The target is a Mur ligase C-terminal domain-containing protein from Bacteroidota.

Target sequence: MLKVKNVLYINDSKATNVNSTWYALESMTTPVIWIAGGKDKGNDYTPLFDLVKEKVRAIICLGADNTKLRNVFGNLVEEMYDTHSAEEAVKIAYNIAQPGETVLLSPACASFDLFKNYEERGRLFKEAVKKL

Starting binder sequence: NHLSKAERRILRRMLKYFRQFPGIAKLAIKIARMMSDPGSDKAEIARLMAKLDRMVARANNKDFEVIVVFLPQ

Predicted structure:
């Protein structure tokens, strides 16, 4: 066990669709804690299934209603959490992250259920990370 | 599969950014291991931190940001 742990936080809040998140997940080379969710407009998450099974250790849902994410991904990952703010999501990610893991905000969803826009979602995520 | 011009530009920026991510991750792990070892050369840690900062600055842009956090556990 390292006395100092490194955790990478990636702010990809602009990923408001599944296709963008696919590229983010495909590019990950360390185990991922994935912050996902928001306003779902009939998303088909099937393209992400293999990547999630391969690379994602935990999902932190960040949305007003996280039911669809739980139904779709609940059997694909070891852990899932429900959160309703960027600060809550970042705190949970900090607590569960192992050394060398990556916390990825790449939500695959629009942000307007909880945030004004994806820029605000990203800003609040960054501010929360800086307060760690 | 029929991305707009704007979407293709965003995708190219994502791919350019993510090409650098493995190097950032690898260096961060090395630094954390050195920070955890009391015998490590502090000047070398500082040099590697400066290198990491430059890699992060090169990778980051207005749309995609990496923040490396080193925390005691």
């Amino acid at each position: 066990m390292l006395k100092v742990k490194n955790v990478l936080y990636i702010n990809d809040s602009k990923a408001t669709n599944v296709n963008s998140t696919w590229y983010a997940l495909e590019s990950m080379t360390t185990p991922v804690i994935w912050i996902a969710g928001g306003k779902d407009k009939g998303n088909d998450y099937t393209p992400l299934f293999d990547l999630v099974k391969e690379k994602v250790r935990a999902i932190i849902c960040l949305g007003a209603d996280n039911t669809k994410l739980r139904n779709v991904f609940g059997n694909l990952v070891e852990e899932m959490y429900d959160t309703h703010s960027a600060e809550e999501a970042v705190k949970i990610a900090y607590n569960i992250a192992q050394p060398g893991e990556t916390v990825l905000l790449s939500p695959a969803c629009a942000s307007f259920d909880l945030f004004k826009n994806y820029e605000e979602r990203g800003r609040l995520f960054k501010e929360a990370v800086k307060k760690l | 599969n029929h991305l707009s011009k704007a979407e293709r530009r965003i995708l190219r920026r994502m791919l350019k950014y993510f090409r650098q991510f493995p190097g950032i991750a690898k260096l961060a792990i090395k630094i954390a291991r050195m920070m955890s070892d009391p015998g490590s050369d502090k000047a070398e840690i500082a040099r590697l931190m400066a290198k990491l900062d430059r890699m992060v600055a090169r990778a980051n842009n207005k749309d995609f940001e990496v923040i490396v956090v080193f925390l005691p556990q």

All structures and binding effects here are computed, and confirming them would take experiments.

## Mutant 1

What does p.Ile67Arg, in the binder's strand, do to the starting design?

Predicted affinity is lower, so the start remains the baseline, the best design so far. Both residues form a backbone hydrogen bond with target Tyr9 and touch Val129, but arginine trades contact with target Lys126 for Lys130. A positive charge probably suits this lysine-flanked patch less than a compact hydrophobic group does.

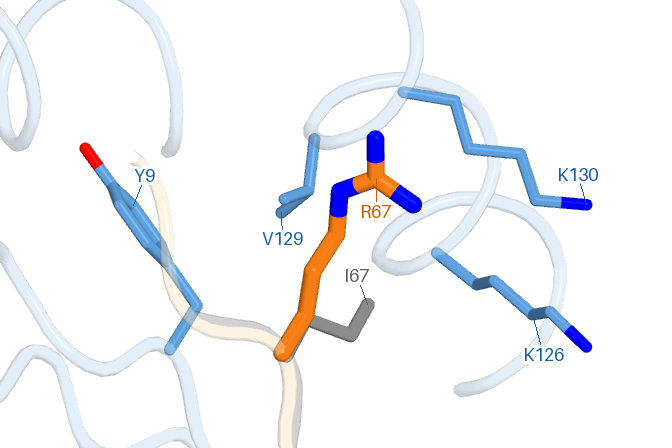
The p.Ile67Arg site, with the old side chain gray, the new one orange, and target Tyr9, Lys126, Val129 and Lys130 blue. These views use one predicted model apiece and draw its polar contacts as dashes; the text goes by what most predictions agree on, which may be fewer bonds.

## Mutant 2

How does the charge reversal p.Arg33Asp fare in the binder's helix?

It lowers predicted affinity and is dropped. Arginine rests against target Leu2, whereas aspartate finds no lasting partner, perhaps because it lacks arginine's long hydrocarbon stem.

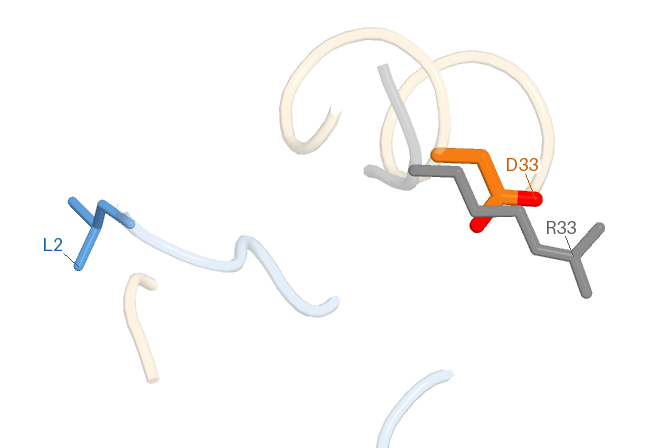
The p.Arg33Asp site beside target Leu2.

## Mutant 3

What follows when p.Ala28Thr enlarges a helix residue?

Predicted affinity is much lower, and alanine stays. Alanine touches target Asn6, while threonine also reaches Leu8. The added contact may reflect crowding, and threonine's branching near the backbone is generally unfavorable in helices.

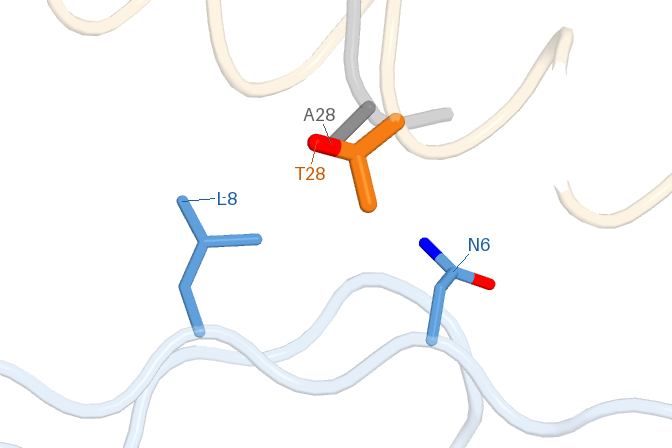
The p.Ala28Thr site with target Asn6 and Leu8.

## Mutant 4

How does the binder's strand respond to p.Phe70Asn?

The mutant has far lower predicted affinity and is discarded. Phenylalanine lies against target Val4 and Asn6, but with asparagine the binder cannot be placed reliably. Losing a broad nonpolar surface is a plausible cause, though there are no dependable new contacts to examine.

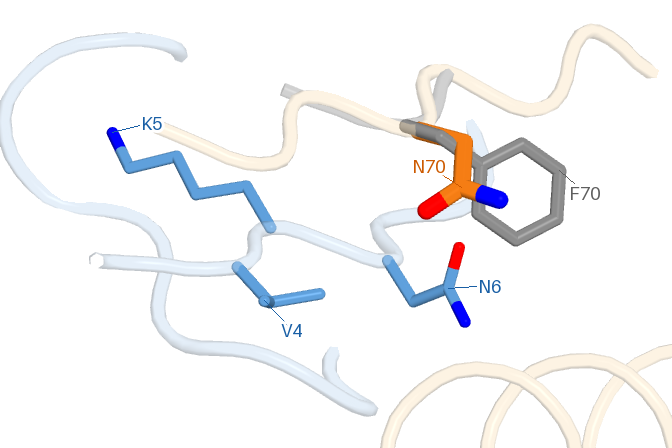
The p.Phe70Asn site with target Val4, Lys5 and Asn6.

## Mutant 5

What about p.Phe70Thr, which introduces a residue common in strands?

Again predicted affinity is far lower than the baseline's, so phenylalanine remains. The ring that covered target Val4 and Asn6 is gone, and the modelled binding arrangement is uncertain. A preference for strands is apparently not enough here.

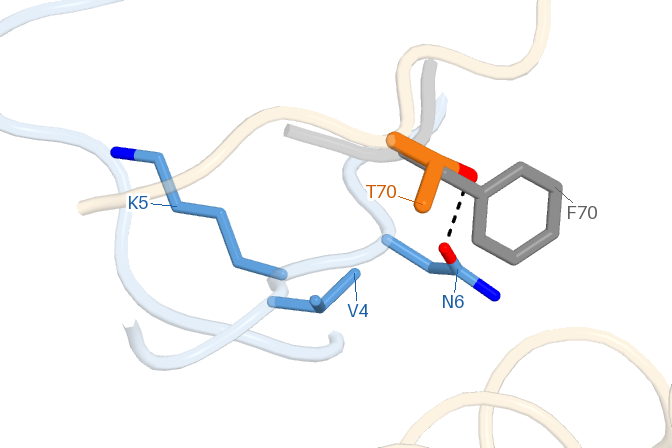
The p.Phe70Thr site with target Val4, Lys5 and Asn6.

## Mutant 6

One step along the strand, what does p.Leu71Thr do?

Predicted affinity is higher, and this mutant becomes the baseline. Like leucine, threonine makes a backbone hydrogen bond with target Lys5 and touches Tyr94. Elsewhere, binder Ile67 gains target Lys130, and binder Gln73 shifts its packing from target Leu2 to Lys3. Threonine may steady the strand, although its own contacts do not explain the gain.

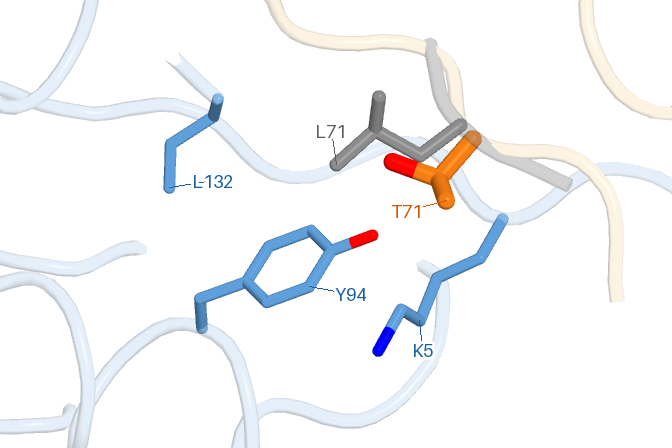
The p.Leu71Thr site with target Lys5, Tyr94 and Leu132.

## Mutant 7

With Thr71 in the binder, how does p.Phe70Leu compare?

It gives much lower predicted affinity and is set aside. Leucine still meets target Val4 and Asn6, although binder Ile67 loses target Lys130. Since asparagine, threonine and leucine all fall short, the site seems to favor the ring's size and flat shape over hydrophobicity alone.

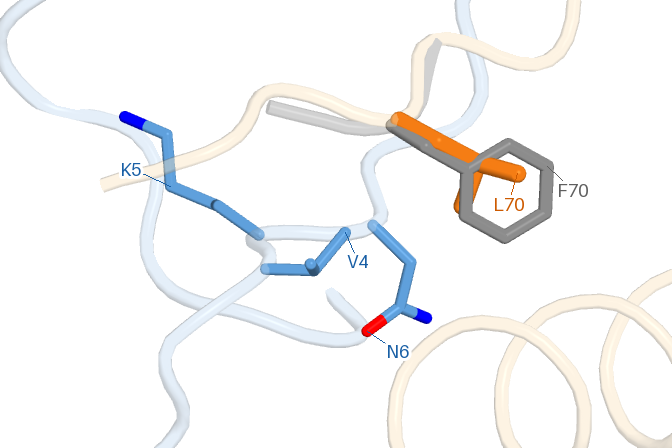
The p.Phe70Leu site with target Val4, Lys5 and Asn6.

## Mutant 8

What happens when p.Ala25Trp puts a large ring on the helix?

Predicted affinity ends up far lower, so alanine is retained. Alanine only grazes target Leu8, while tryptophan reaches Val7, Leu8 and Gly100. Other contacts rearrange: binder Phe18 loses target Ala24, and binder Phe64 replaces Val66 against target Ile10. The bulk probably disturbs the surrounding fit.

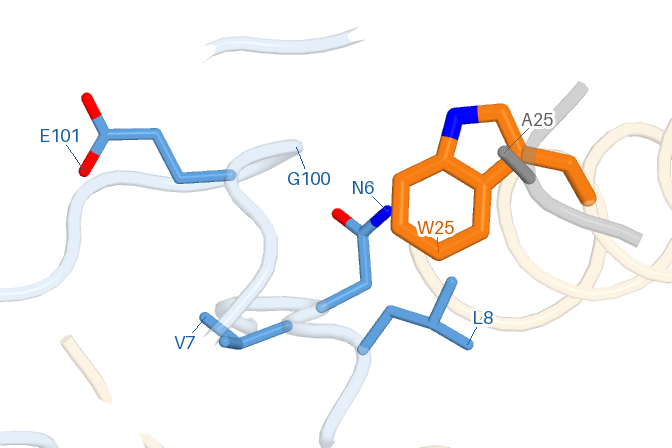
The p.Ala25Trp site with target Val7, Leu8 and Gly100.

## Mutant 9

What is the effect of removing a hydroxyl from the helix with p.Ser36Ala?

The result is lower predicted affinity, and serine stays. Serine hydrogen-bonds to the backbone of target Lys3 and Val4. Alanine's side chain cannot, and merely brushes target Met1 through Val4, so the lost bonds likely account for the decline.

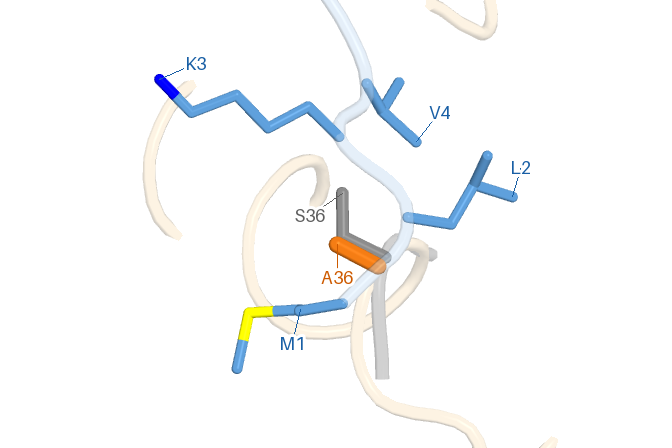
The p.Ser36Ala site with target Met1, Leu2, Lys3 and Val4.

## Mutant 10

How does a binder loop take the polar mutation p.Phe64Gln?

Predicted affinity is about the same, and the baseline stands. Glutamine keeps phenylalanine's contact with target Asp12 and adds a hydrogen bond to it. That bond may only repay the cost of taking both polar groups away from water.

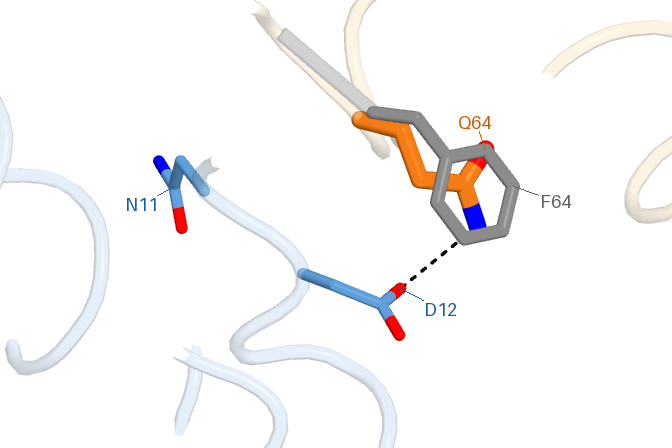
The p.Phe64Gln site with target Asn11 and Asp12.

## Mutant 11

And if p.Phe64Lys places a positive charge there?

Predicted affinity is much lower, and lysine is rejected. It also touches target Asp12, but no salt bridge appears, and binder Ser36 and Ile67 lose packing against target Lys3 and Lys130, respectively. Because glutamine is tolerated, losing the ring is an unlikely explanation. The charge may be unwelcome, but the contacts leave this unsettled.

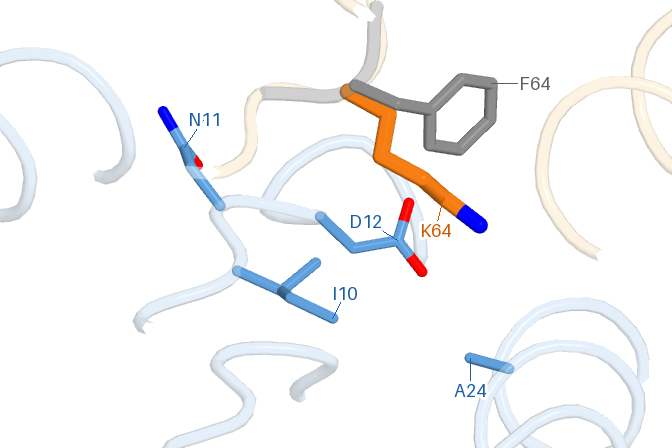
The p.Phe64Lys site with target Ile10, Asn11, Asp12 and Ala24.

## Mutant 12

What comes of trimming a helix side chain with p.Leu11Ala?

There is little change in predicted affinity, and the mutation is not kept. Alanine touches target Tyr23 as leucine does, suggesting that the longer side chain adds little.

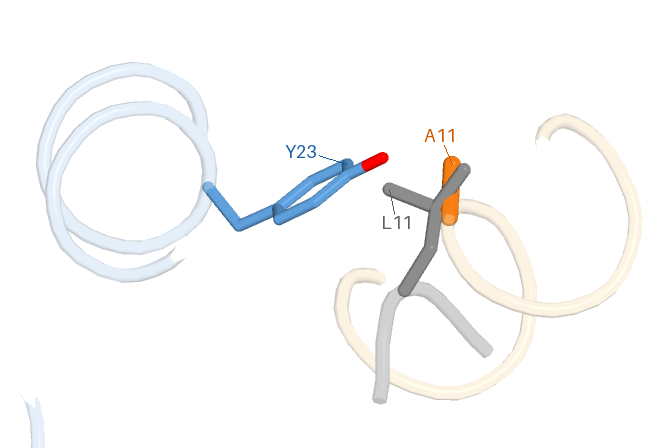
The p.Leu11Ala site beside target Tyr23, with the old binder superimposed on the new pose.

## Mutant 13

How does p.Phe21Val, another reduction in size on the helix, turn out?

Higher predicted affinity makes it the new baseline, with Thr71 retained. Phenylalanine contacts target Leu8, Ile10, Met28 and Thr102, while valine keeps only Ile10. Among other shifts, binder Ile24 gains target Leu8, and binder Phe18 exchanges target Ile10 for Asp12. The smaller residue may let the helix settle more comfortably.

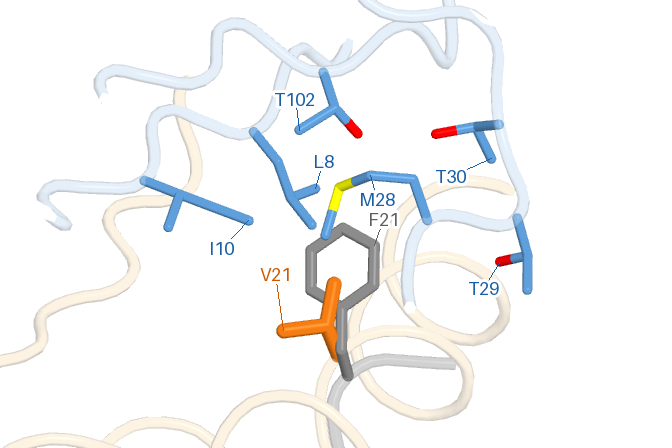
The p.Phe21Val site with target Leu8, Ile10, Met28 and Thr102.

## Mutant 14

Farther along the helix, what does p.Ala32Ile bring?

It brings far lower predicted affinity and is left behind. Isoleucine adds target Val4 to alanine's contact with Asn6, but binder Ile24, Ala28 and Ile29 lose target Leu8, Asn6 and Gly100, respectively. This suggests that the branched side chain props the helix away from the target.

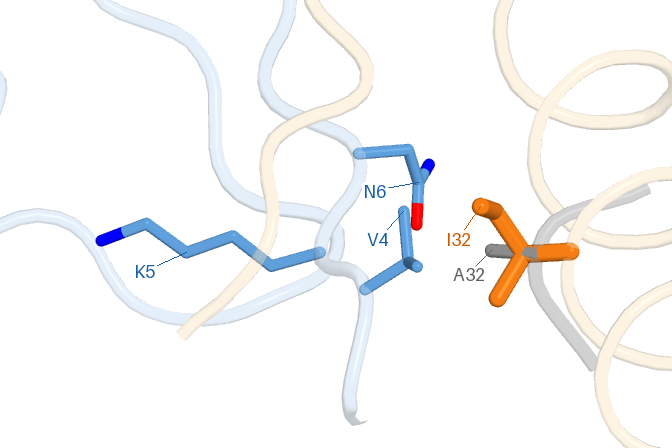
The p.Ala32Ile site with target Val4, Lys5 and Asn6.

## Mutant 15

What happens when p.Tyr17Phe removes the hydroxyl from a ring on the helix?

Predicted affinity is higher, so Phe17 joins Val21 and Thr71 in the baseline. Tyrosine has no persistent target contact in the preceding baseline, whereas phenylalanine sits against target Ile10, which binder Phe18 also regains. A nonpolar ring probably suits that hydrophobic side chain better, even though binder Glu65 loses a hydrogen bond to target Asn11.

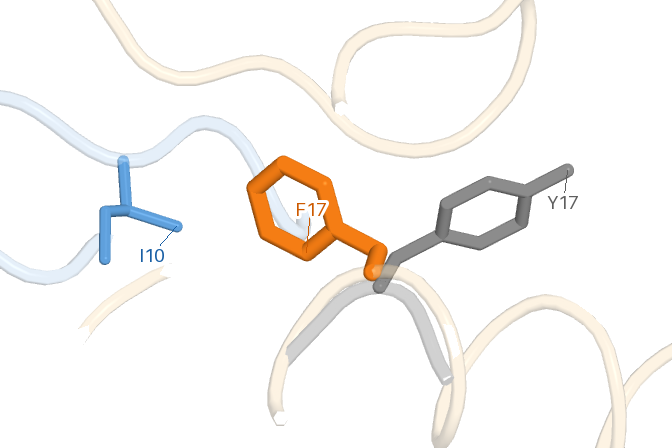
The p.Tyr17Phe site beside target Ile10.

## Mutant 16

How does enlarging the neighboring ring with p.Phe18Trp compare?

Predicted affinity is essentially level, and phenylalanine stays. Both rings touch target Ile10, Asp12, Ala24, Ser27 and Met28, and tryptophan adds Tyr23 and Leu104. Binder Leu11 loses target Tyr23, however, so gains and losses may cancel.

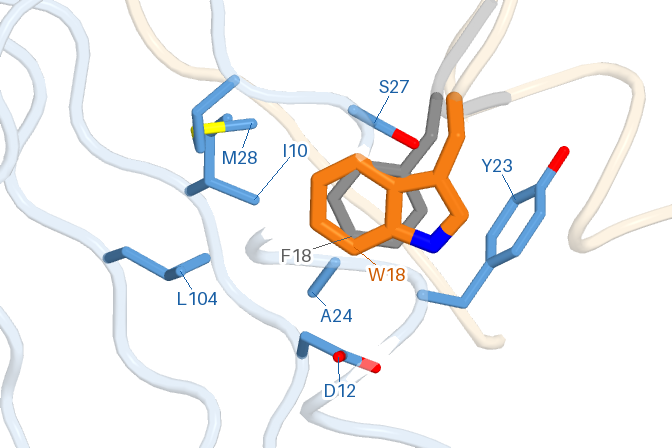
The p.Phe18Trp site with target Ile10, Asp12, Tyr23, Ala24, Ser27, Met28 and Leu104.

## Mutant 17

What does the more flexible side chain of p.Ile29Met do on the helix?

It leaves predicted affinity roughly unchanged and is not adopted. Isoleucine touches target Gly100, while methionine meets target Asn6, which binder Ala28 gives up. Packing appears to be redistributed without net benefit.

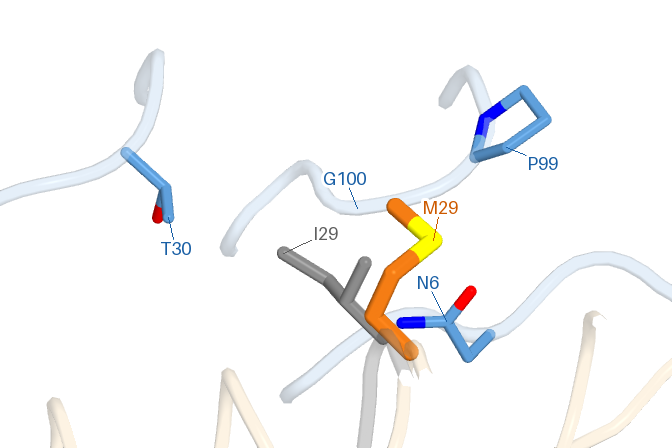
The p.Ile29Met site with target Asn6, Thr30, Pro99 and Gly100.

## The best design

The top-ranked variant combines p.Tyr17Phe, p.Phe21Val and p.Leu71Thr. Its interface is confidently modelled, and its predicted affinity is much higher than the starting design's.

Final binder sequence: NHLSKAERRILRRMLKFFRQVPGIAKLAIKIARMMSDPGSDKAEIARLMAKLDRMVARANNKDFEVIVVFTPQ

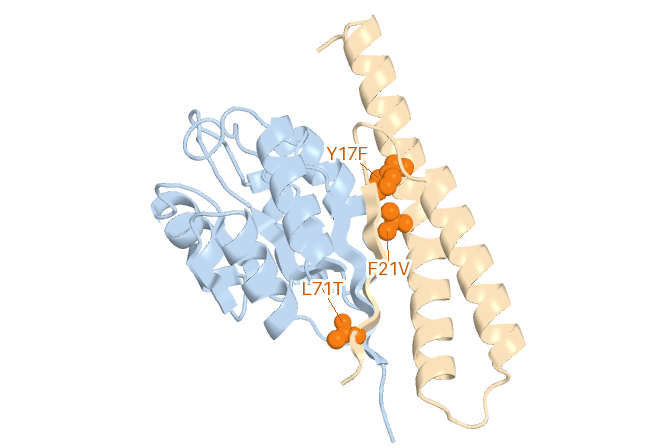
The whole final complex, with the target pale blue, the binder pale orange and the side chains that differ from the start as orange spheres.

## What the predictions favor

The predictions favor a binder strand whose residues 65, 67, 69 and 71 pair with the backbone of target Asn11, Tyr9, Val7 and Lys5. Along it, they prefer isoleucine to arginine at 67, an aromatic ring at 70 and threonine to leucine at 71. Binder Glu65 adds a modelled salt bridge to target Lys126, though its value is untested.

On the binder's helix, they favor a nonpolar ring at 17 and a compact hydrophobic residue at 21, both against target Ile10. Either phenylalanine or tryptophan fits at 18, alanine suits 25, 28 and 32, and serine at 36 supplies a hydroxyl for the target's backbone. Binder positions 11, 29 and 64 tolerate alanine, methionine and glutamine, respectively.

The predictions argue against added bulk at the binder's three alanine sites, smaller side chains at 70, aspartate at 33 and positive charge at 64 or 67. Throughout, a side chain's fit with its neighbors seems to matter more than how many target residues it reaches.